# Designing a minibinder for ribosomal protein uS17

The target is the bacterial small ribosomal subunit protein uS17.

Target sequence: MEEQSKSGKKSFVGVVLSDKMDKTVVVSVESRKPHPKFKKFVKHRKKYKAHDEQNQCNAGDTVRIIESRPLSKEKHWVVTEILERAK

Starting binder: HLSEEEKRELLRELDAIMEAGQLSPAVLARLSPARREYGRRQARKNYRRIRRRIRAGRPRAEVEQSLRDFAVVREELNLELIAEARAALAAEQ

Predicted complex (target, then binder):
Amino acid sequence: MEEQSKSGKKSFVGVVLSDKMDKTVVVSVESRKPHPKFKKFVKHRKKYKAHDEQNQCNAGDTVRIIESRPLSKEKHWVVTEILERAK
Amino acid sequence: HLSEEEKRELLRELDAIMEAGQLSPAVLARLSPARREYGRRQARKNYRRIRRRIRAGRPRAEVEQSLRDFAVVREELNLELIAEARAALAAEQ
């Protein structure tokens, strides 16, 4: 789910797929995109590497990530909050 | 580079964080198995990551920051789990 922050940076909500890397999580964000040929929206999932400075996220958690300056070539996102811990 | 004595000191501090964060049997009994496992998994994962860094001789300041972060994260999760256990107890009464 895509959300805009008050600063204009992109903000997404997604589910943590992997927390195997130190201070880095892979987050799956689902969105709906217009079908180029039909007047329909289809589900689209994209994976983002996000920074988790304190190693607090576990796989299955629902988290908010926000766009940040590049921390590495692959990491342009930061986890800002855990919205729901995995059950 | 960490000396062998420094590694032992930092490992003792890491172990102390694990020990201090152990939930009582009464609290654990009121949590679902899944919630107990969530807490245990987060703690063991962070413990192993910091232990690896200490044993590899990472810079002392880096290790000390990791220890502080672990203590904070462990305490925050434990407060949530204790609140869940207390809510479960209240529901039984």
């Amino acid at each position: 789910m895509e959300e805009q922050s008050k600063s204009g940076k992109k903000s997404f909500v997604g589910v943590v797929l992997s927390d195997k890397m130190d201070k880095t999580v892979v987050v799956s964000v689902e969105s709906r995109k217009p079908h180029p040929k039909f007047k329909k929206f289809v589900k689209h999932r994209k994976k983002y590497k996000a920074h988790d400075e304190q190693n607090q996220c576990n796989a299955g958690d629902t988290v908010r990530i926000i766009e940040s300056r590049p921390l590495s070539k692959e990491k342009h996102w930061v986890v800002t909050e855990i919205l729901e811990r995995a059950k | 580079h960490l000396s062998e004595e420094e590694k032992r000191e930092l490992l003792r501090e890491l172990d102390a964080i694990m020990e201090a964060g152990q939930l009582s049997p009464a609290v654990l009994a009121r949590l679902s198995p899944a919630r107990r496992e969530y807490g245990r998994r987060q703690a063991r994962k962070n413990y192993r990551r910091i232990r690896r860094r200490i044993r590899a001789g990472r810079p002392r300041a880096e290790v000390e920051q990791s220890l502080r972060d672990f203590a904070v994260v462990r305490e925050e999760l434990n407060l949530e789990l204790i609140a869940e256990a207390r809510a479960a107890l209240a529901a039984e009464q």

Every structure and every effect on binding described here is a computer prediction, not a measurement.

## The contact face of binder helices 3 and 4

Problem: Binder D69, on helix 4, rests against target Q54 and lies near the like-charged target E53. Compared with the starting design, does D69N improve binding?

Solution: No, predicted binding declines sharply, and the mutant has no reliable placement on the target. Removing a repulsive charge sounds helpful, so the contacts do not explain this result.

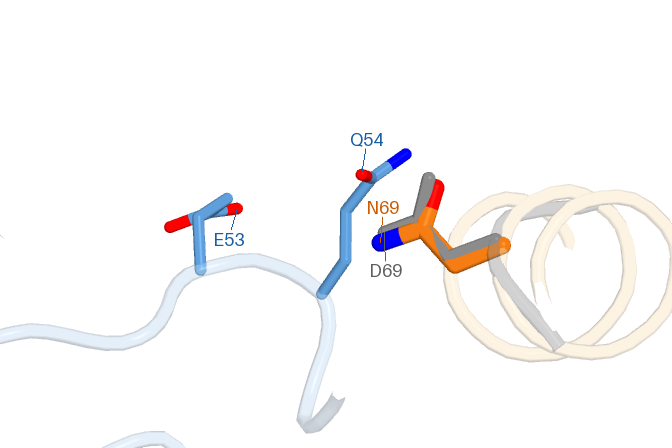
D69N overlaid on the earlier pose near target E53 and Q54, with the old side chain gray, the new one orange and target residues blue. Dashes in these pictures mark polar contacts in a single prediction; the discussion ignores those that don't recur across predictions.

Problem: Binder Y38, on helix 3, lies against target N58, D61, R85 and A86, hydrogen bonding to D61 and R85. Does Y38T make the binder bind better?

Solution: No, it is predicted to bind far worse, with no trustworthy pose. Threonine keeps a hydroxyl, but it probably cannot reach the same partners or cover the surface that the ring does.

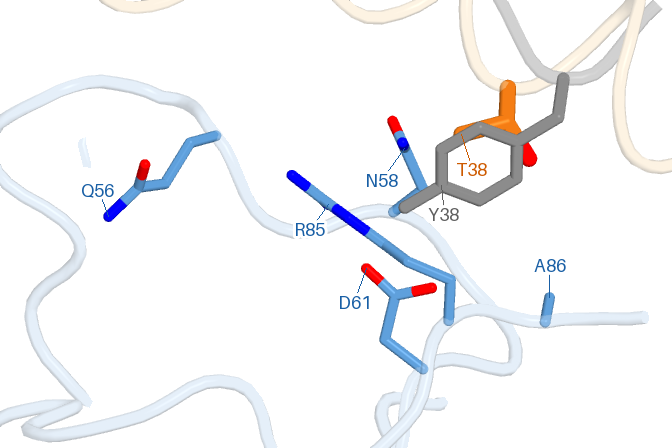
Y38T with target Q56, N58, D61, R85 and A86.

Problem: Binder K45, on helix 3, packs and forms a salt bridge with target D19, and hydrogen bonds to target N58 and the C57 backbone. Is there any benefit from K45R?

Solution: None. It is a large predicted liability, leaving the complex uncertain. The charge survives, so the likely issue is geometry: lysine's compact tip may fit among three partners where arginine's broad, flat group cannot.

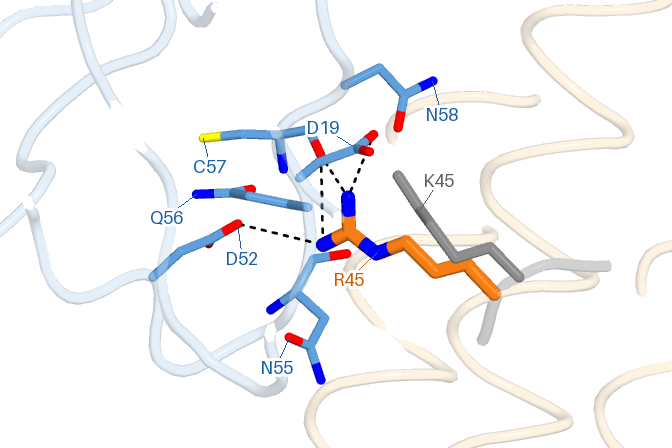
K45R with target D19, C57, N58 and nearby residues.

Problem: Binder E76, on helix 4, makes no consistent contact with the target. Does E76I improve on the best design so far?

Solution: No, computed binding falls steeply, and no convincing pose emerges. With no direct contact to lose, the cause is unclear, though a branched, nonpolar side chain may be unsuited to these polar surroundings.

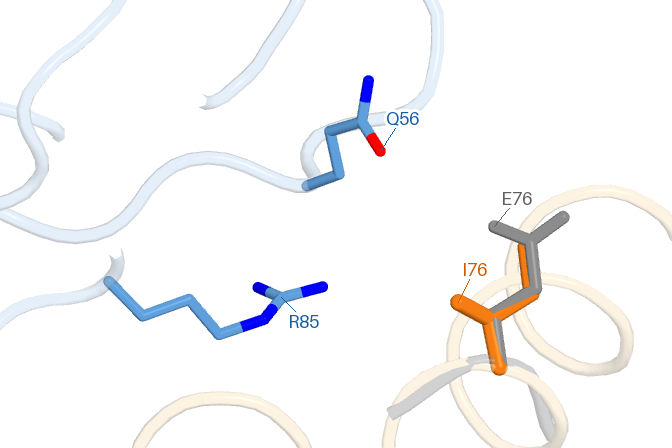
E76I overlaid on the earlier pose near target Q56 and R85.

Problem: Return to binder K45, with its bonds to target D19, C57 and N58. Does K45L make binding stronger?

Solution: No, modelled binding is much weaker, and the binder's position becomes uncertain. Leucine offers neither a charge nor a side-chain hydrogen bond. Taken with K45R, this suggests that the site needs both lysine's chemistry and its shape.

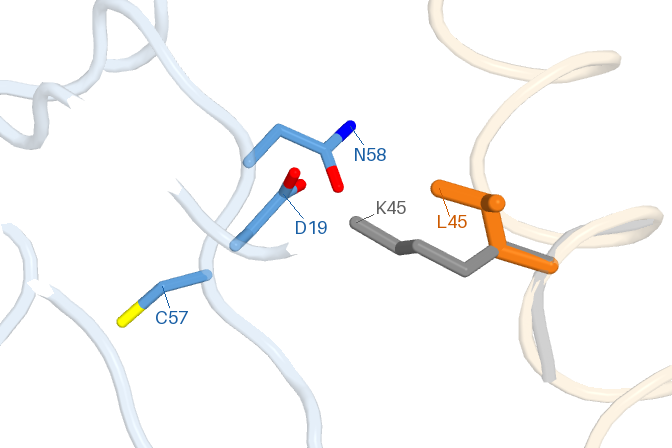
K45L overlaid on the earlier pose near target D19, C57 and N58.

Problem: Binder R35, on helix 3, hydrogen bonds to the backbone of target A86. Is anything gained with R35W?

Solution: Nothing. The prediction shows a heavy loss and no dependable arrangement of the two chains. A rigid ring probably cannot present a hydrogen bond donor where the long, flexible arginine does.

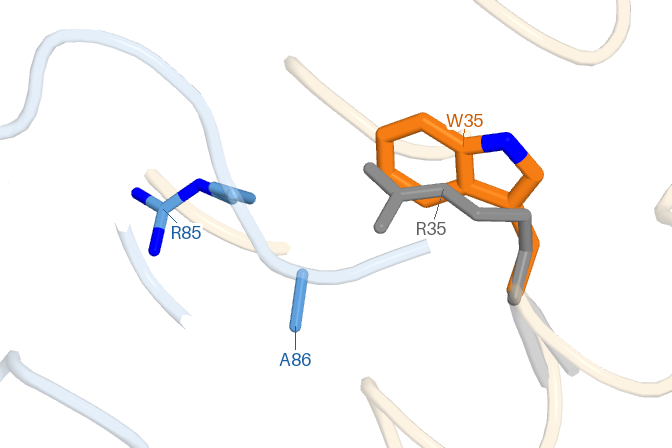
R35W overlaid on the earlier pose near target R85 and A86.

## Along the target's loops, from D22 to R85

Problem: Binder R53, on helix 3, forms a salt bridge with target D22. Against the best design so far, does R53Q improve binding?

Solution: No, predicted binding is on a par. Q53 only grazes target D22, but binder R49 takes up a salt bridge with it and also settles against target N55. The neighboring arginine plausibly makes up for the loss. The replacement is not kept.

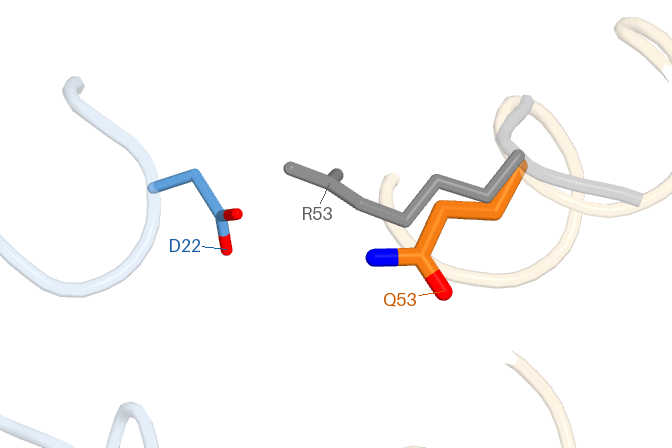
R53Q with target D22.

Problem: Binder R41, on helix 3, rests against target N58. Does R41M give a better binder?

Solution: No, it is expected to bind far worse, and its pose is unresolved. Methionine is also long and flexible, so arginine's charged, polar tip may matter more than this packing contact suggests.

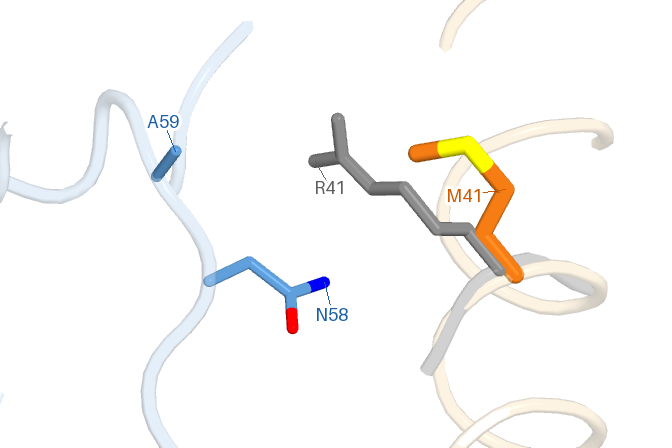
R41M overlaid on the earlier pose near target N58 and A59.

Problem: Binder V73, on helix 4, nestles against target Q54 and Q56. Is there a binding benefit from V73P?

Solution: None. It carries a severe predicted penalty, with no credible docking position. Proline probably loses valine's fit against the two glutamines, and because it lacks a backbone NH, it may also distort the helix.

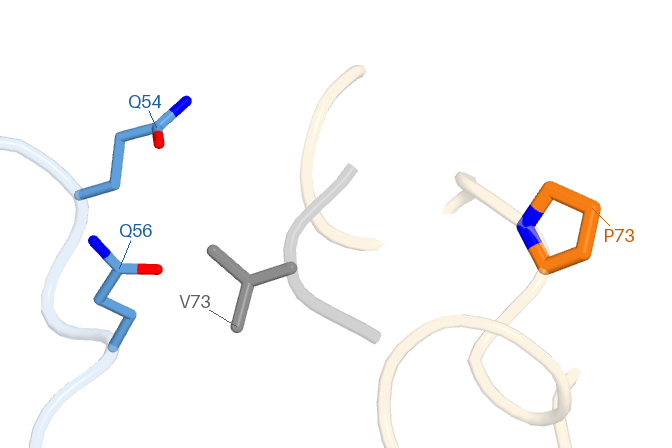
V73P overlaid on the earlier pose near target Q54 and Q56.

Problem: Binder E80, further along helix 4, forms a salt bridge with target R85. Does E80P improve binding over the best design so far?

Solution: No, computed binding drops sharply, and the complex is poorly defined. Proline removes the negative charge and tends to break helices. Either could be responsible, and this mutant cannot separate them.

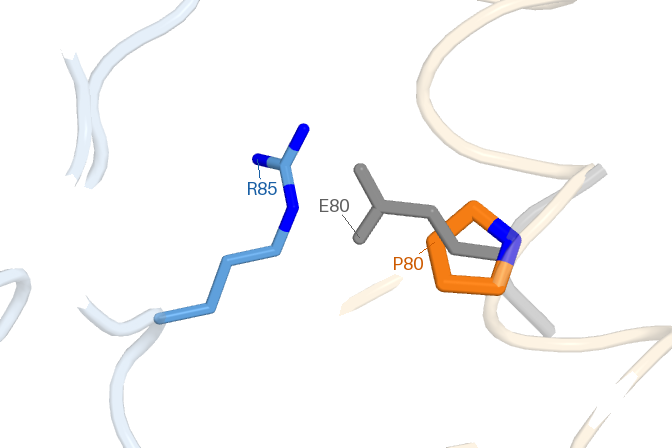
E80P overlaid on the earlier pose near target R85.

## Around target residues 54 to 58 and the C-terminal tail

Problem: Consider binder R41 again, lying against target N58. Does R41L make the binder hold the target more tightly?

Solution: No, the predicted hold is far weaker, with no reliable pose. Leucine generally suits helices and packs well, so, as with methionine, the loss of the charged tip is a reasonable suspect.

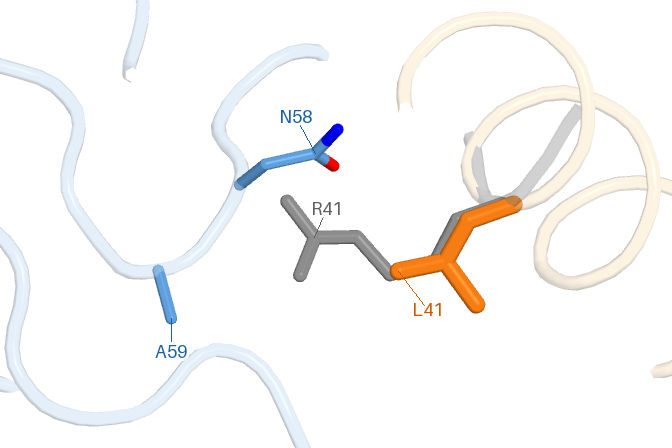
R41L overlaid on the earlier pose near target N58 and A59.

Problem: Binder R35 reaches the backbone of target A86, near the end of that chain. Does R35L bring any benefit?

Solution: None. It is a major liability in the model, which cannot place the binder with confidence. Leucine avoids tryptophan's bulk but has no side-chain donor, so the backbone hydrogen bond is presumably lost.

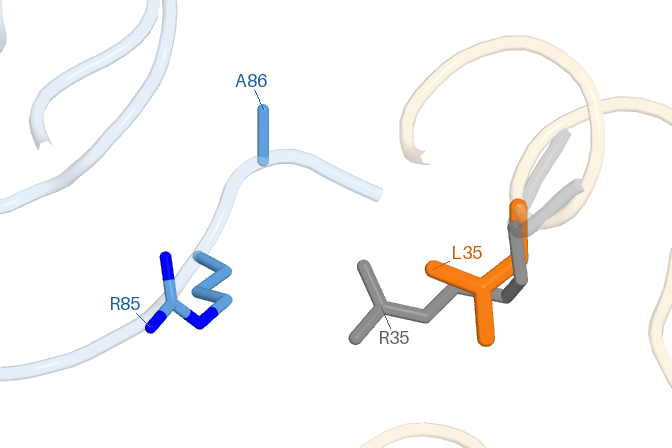
R35L overlaid on the earlier pose near target R85 and A86.

Problem: Binder V73 sits against target Q54 and Q56. Compared with the best design so far, does V73A improve binding?

Solution: No, predicted binding declines greatly, and the pose is doubtful. Alanine favors helices, so helix disruption is an unlikely explanation here. Both replacements at this position are consistent with a need for valine's shape against the glutamines.

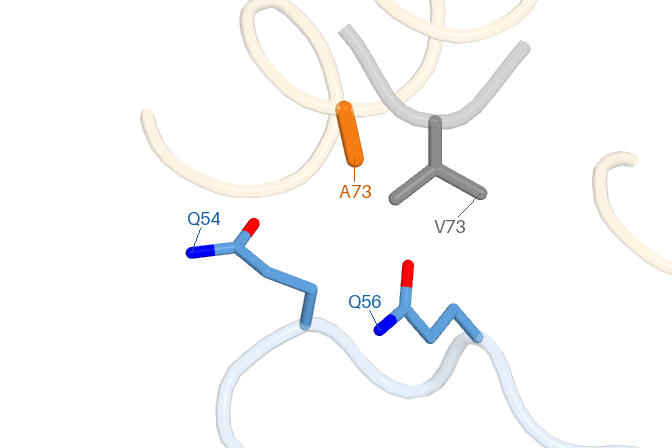
V73A with target Q54 and Q56.

Problem: Tyrosine offers both a packing surface and a polar tip. Where binder R41 meets target N58, does R41Y bind better?

Solution: No, it is computed to bind much worse, without a settled pose. Methionine, leucine and tyrosine all lack arginine's positive charge, which may be valuable with the acidic target D19 nearby.

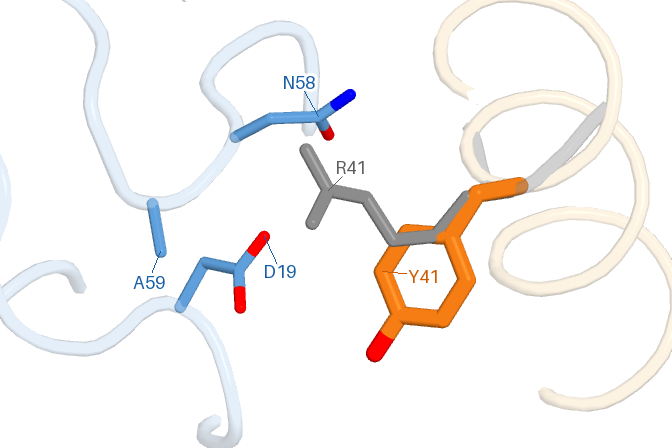
R41Y overlaid on the earlier pose near target D19, N58 and A59.

Problem: Binder E76 has no steady partner on the target. Is there any benefit from shortening it with E76D?

Solution: Yes, a predicted benefit. D76 has no steady partner either, and binder K45 stops packing against target D19, so the contacts do not explain the gain. Alongside E76I, it suggests that a short acid suits this spot. E76D is carried forward in the best design so far.

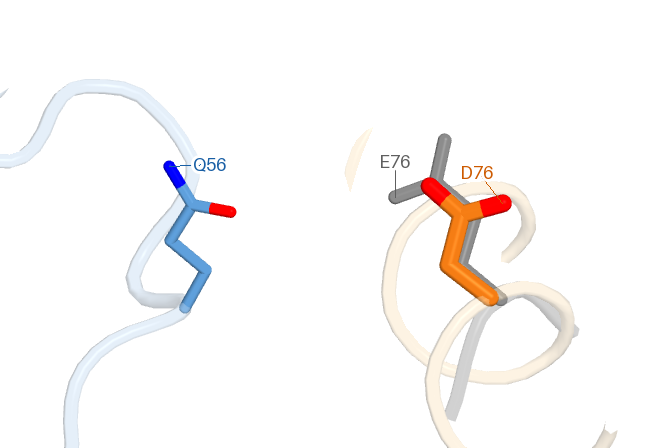
E76D with target Q56.

Problem: In the design carrying E76D, binder R35 hydrogen bonds to the target A86 backbone. Does R35Q improve on that design?

Solution: No, modelled binding falls a long way, and no firm pose is found. Glutamine can donate hydrogen bonds, but it is shorter and neutral. All three replacements here point toward a need for arginine's reach, its charge, or both.

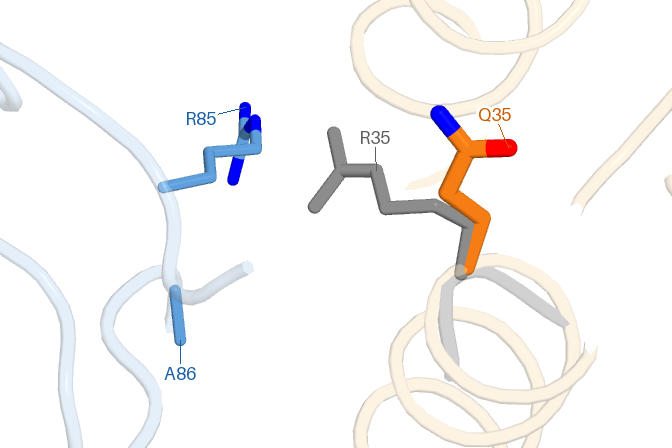
R35Q overlaid on the earlier pose near target R85 and A86.

## Binder helix 4 beside target D22 and K23

Problem: Binder S66, on helix 4, only brushes target K23. Does S66R make the binder bind better?

Solution: Yes, predicted binding goes up. R66 forms a salt bridge with target D22, although it also lies near the positive target K23. Binder R53 now packs against D22 and is no longer close to K23. The new charge pair likely outweighs the repulsion. S66R joins E76D in the best design so far.

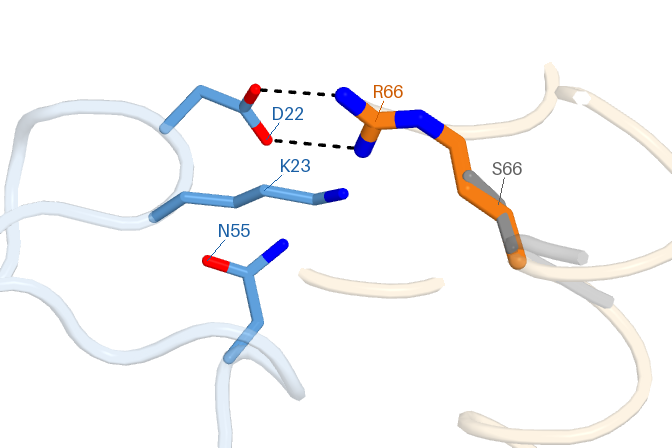
S66R with target D22, K23 and N55.

Problem: Binder R66 pairs with target D22 while sitting near target K23. Is there any benefit from reversing its charge with R66E?

Solution: None. It is a large predicted liability. E66 puts a negative charge beside target D22, and binder R53 loses both its salt bridge and its packing there. Binder R41 also loses its packing on target N58, while binder Q42 and R49 gain packing on target N58 and N55, respectively. Repulsion from D22 probably unsettles this patch.

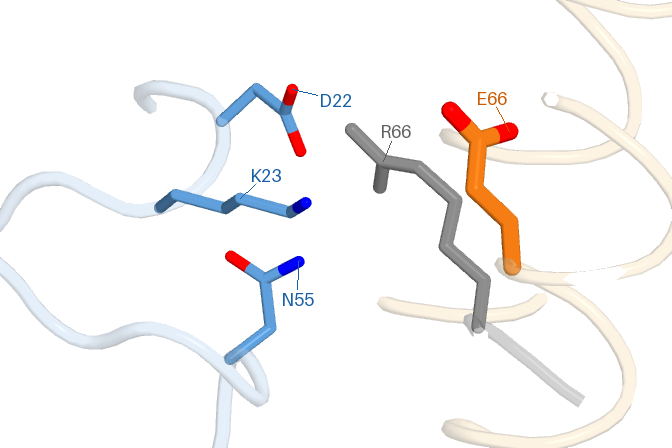
R66E with target D22, K23 and N55.

Problem: Lysine would preserve the positive charge with which binder R66 meets target D22. Does R66K improve on the best design so far?

Solution: No, computed binding declines steeply. K66 stays near target K23 but makes no salt bridge with D22. Binder R41 and R53 lose their packing on target N58 and D22, respectively, and binder D69 loses a hydrogen bond to target Q54. Lysine seems to incur the repulsion without the reward, perhaps lacking the reach of arginine's broad tip.

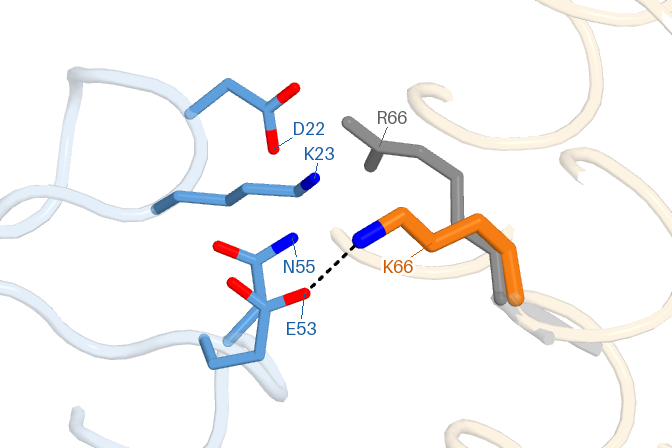
R66K with target D22, K23, E53 and N55.

## What uS17 wants from a binder

The best design overall carries S66R+E76D. It has a confidently modelled interface and is predicted to bind far better than the starting design.

Final binder: HLSEEEKRELLRELDAIMEAGQLSPAVLARLSPARREYGRRQARKNYRRIRRRIRAGRPRAEVEQRLRDFAVVREDLNLELIAEARAALAAEQ

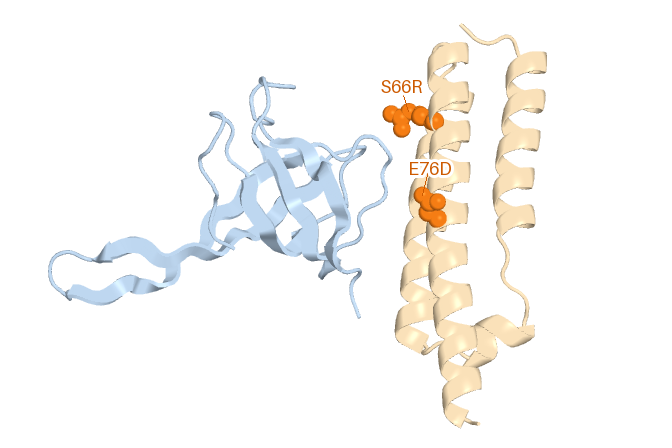
The final complex, with the target pale blue, the binder pale orange and the side chains at binder positions 66 and 76 as orange spheres.

The predictions favor long, positive side chains facing the target's acidic D19 and D22, with the choice of residue depending on the site. Binder position 45 needs lysine, which links target D19, C57 and N58. Position 41 needs arginine, which in the final design packs on N58 and forms a salt bridge with D19. Position 66 prefers arginine, paired with D22. Binder R53 also pairs with D22, though glutamine was tolerated there before S66R was introduced.

Toward the target's tail, the predictions favor binder Y38 spanning target N58, D61, R85 and A86, and binder R35 reaching the A86 backbone. On helix 4, they favor D69 against target Q54, V73 against target Q54 and Q56, and E80 opposite target R85. Aspartate is preferred at binder position 76, despite making no steady contact. Binder Q42, N46 and R49 add hydrogen bonds to the target's backbone, and binder L77 rests on target R85, but none of these four is tested by replacement.

The changes to avoid, by these predictions, are hydrophobic substitutes for the binder's charged residues, proline in helix 4, smaller side chains at binder positions 38 and 73, and an acid facing target D22. Even conservative swaps such as K45R, R66K and D69N are predicted to be costly, so this polar surface appears to select for side-chain shape and reach as well as charge.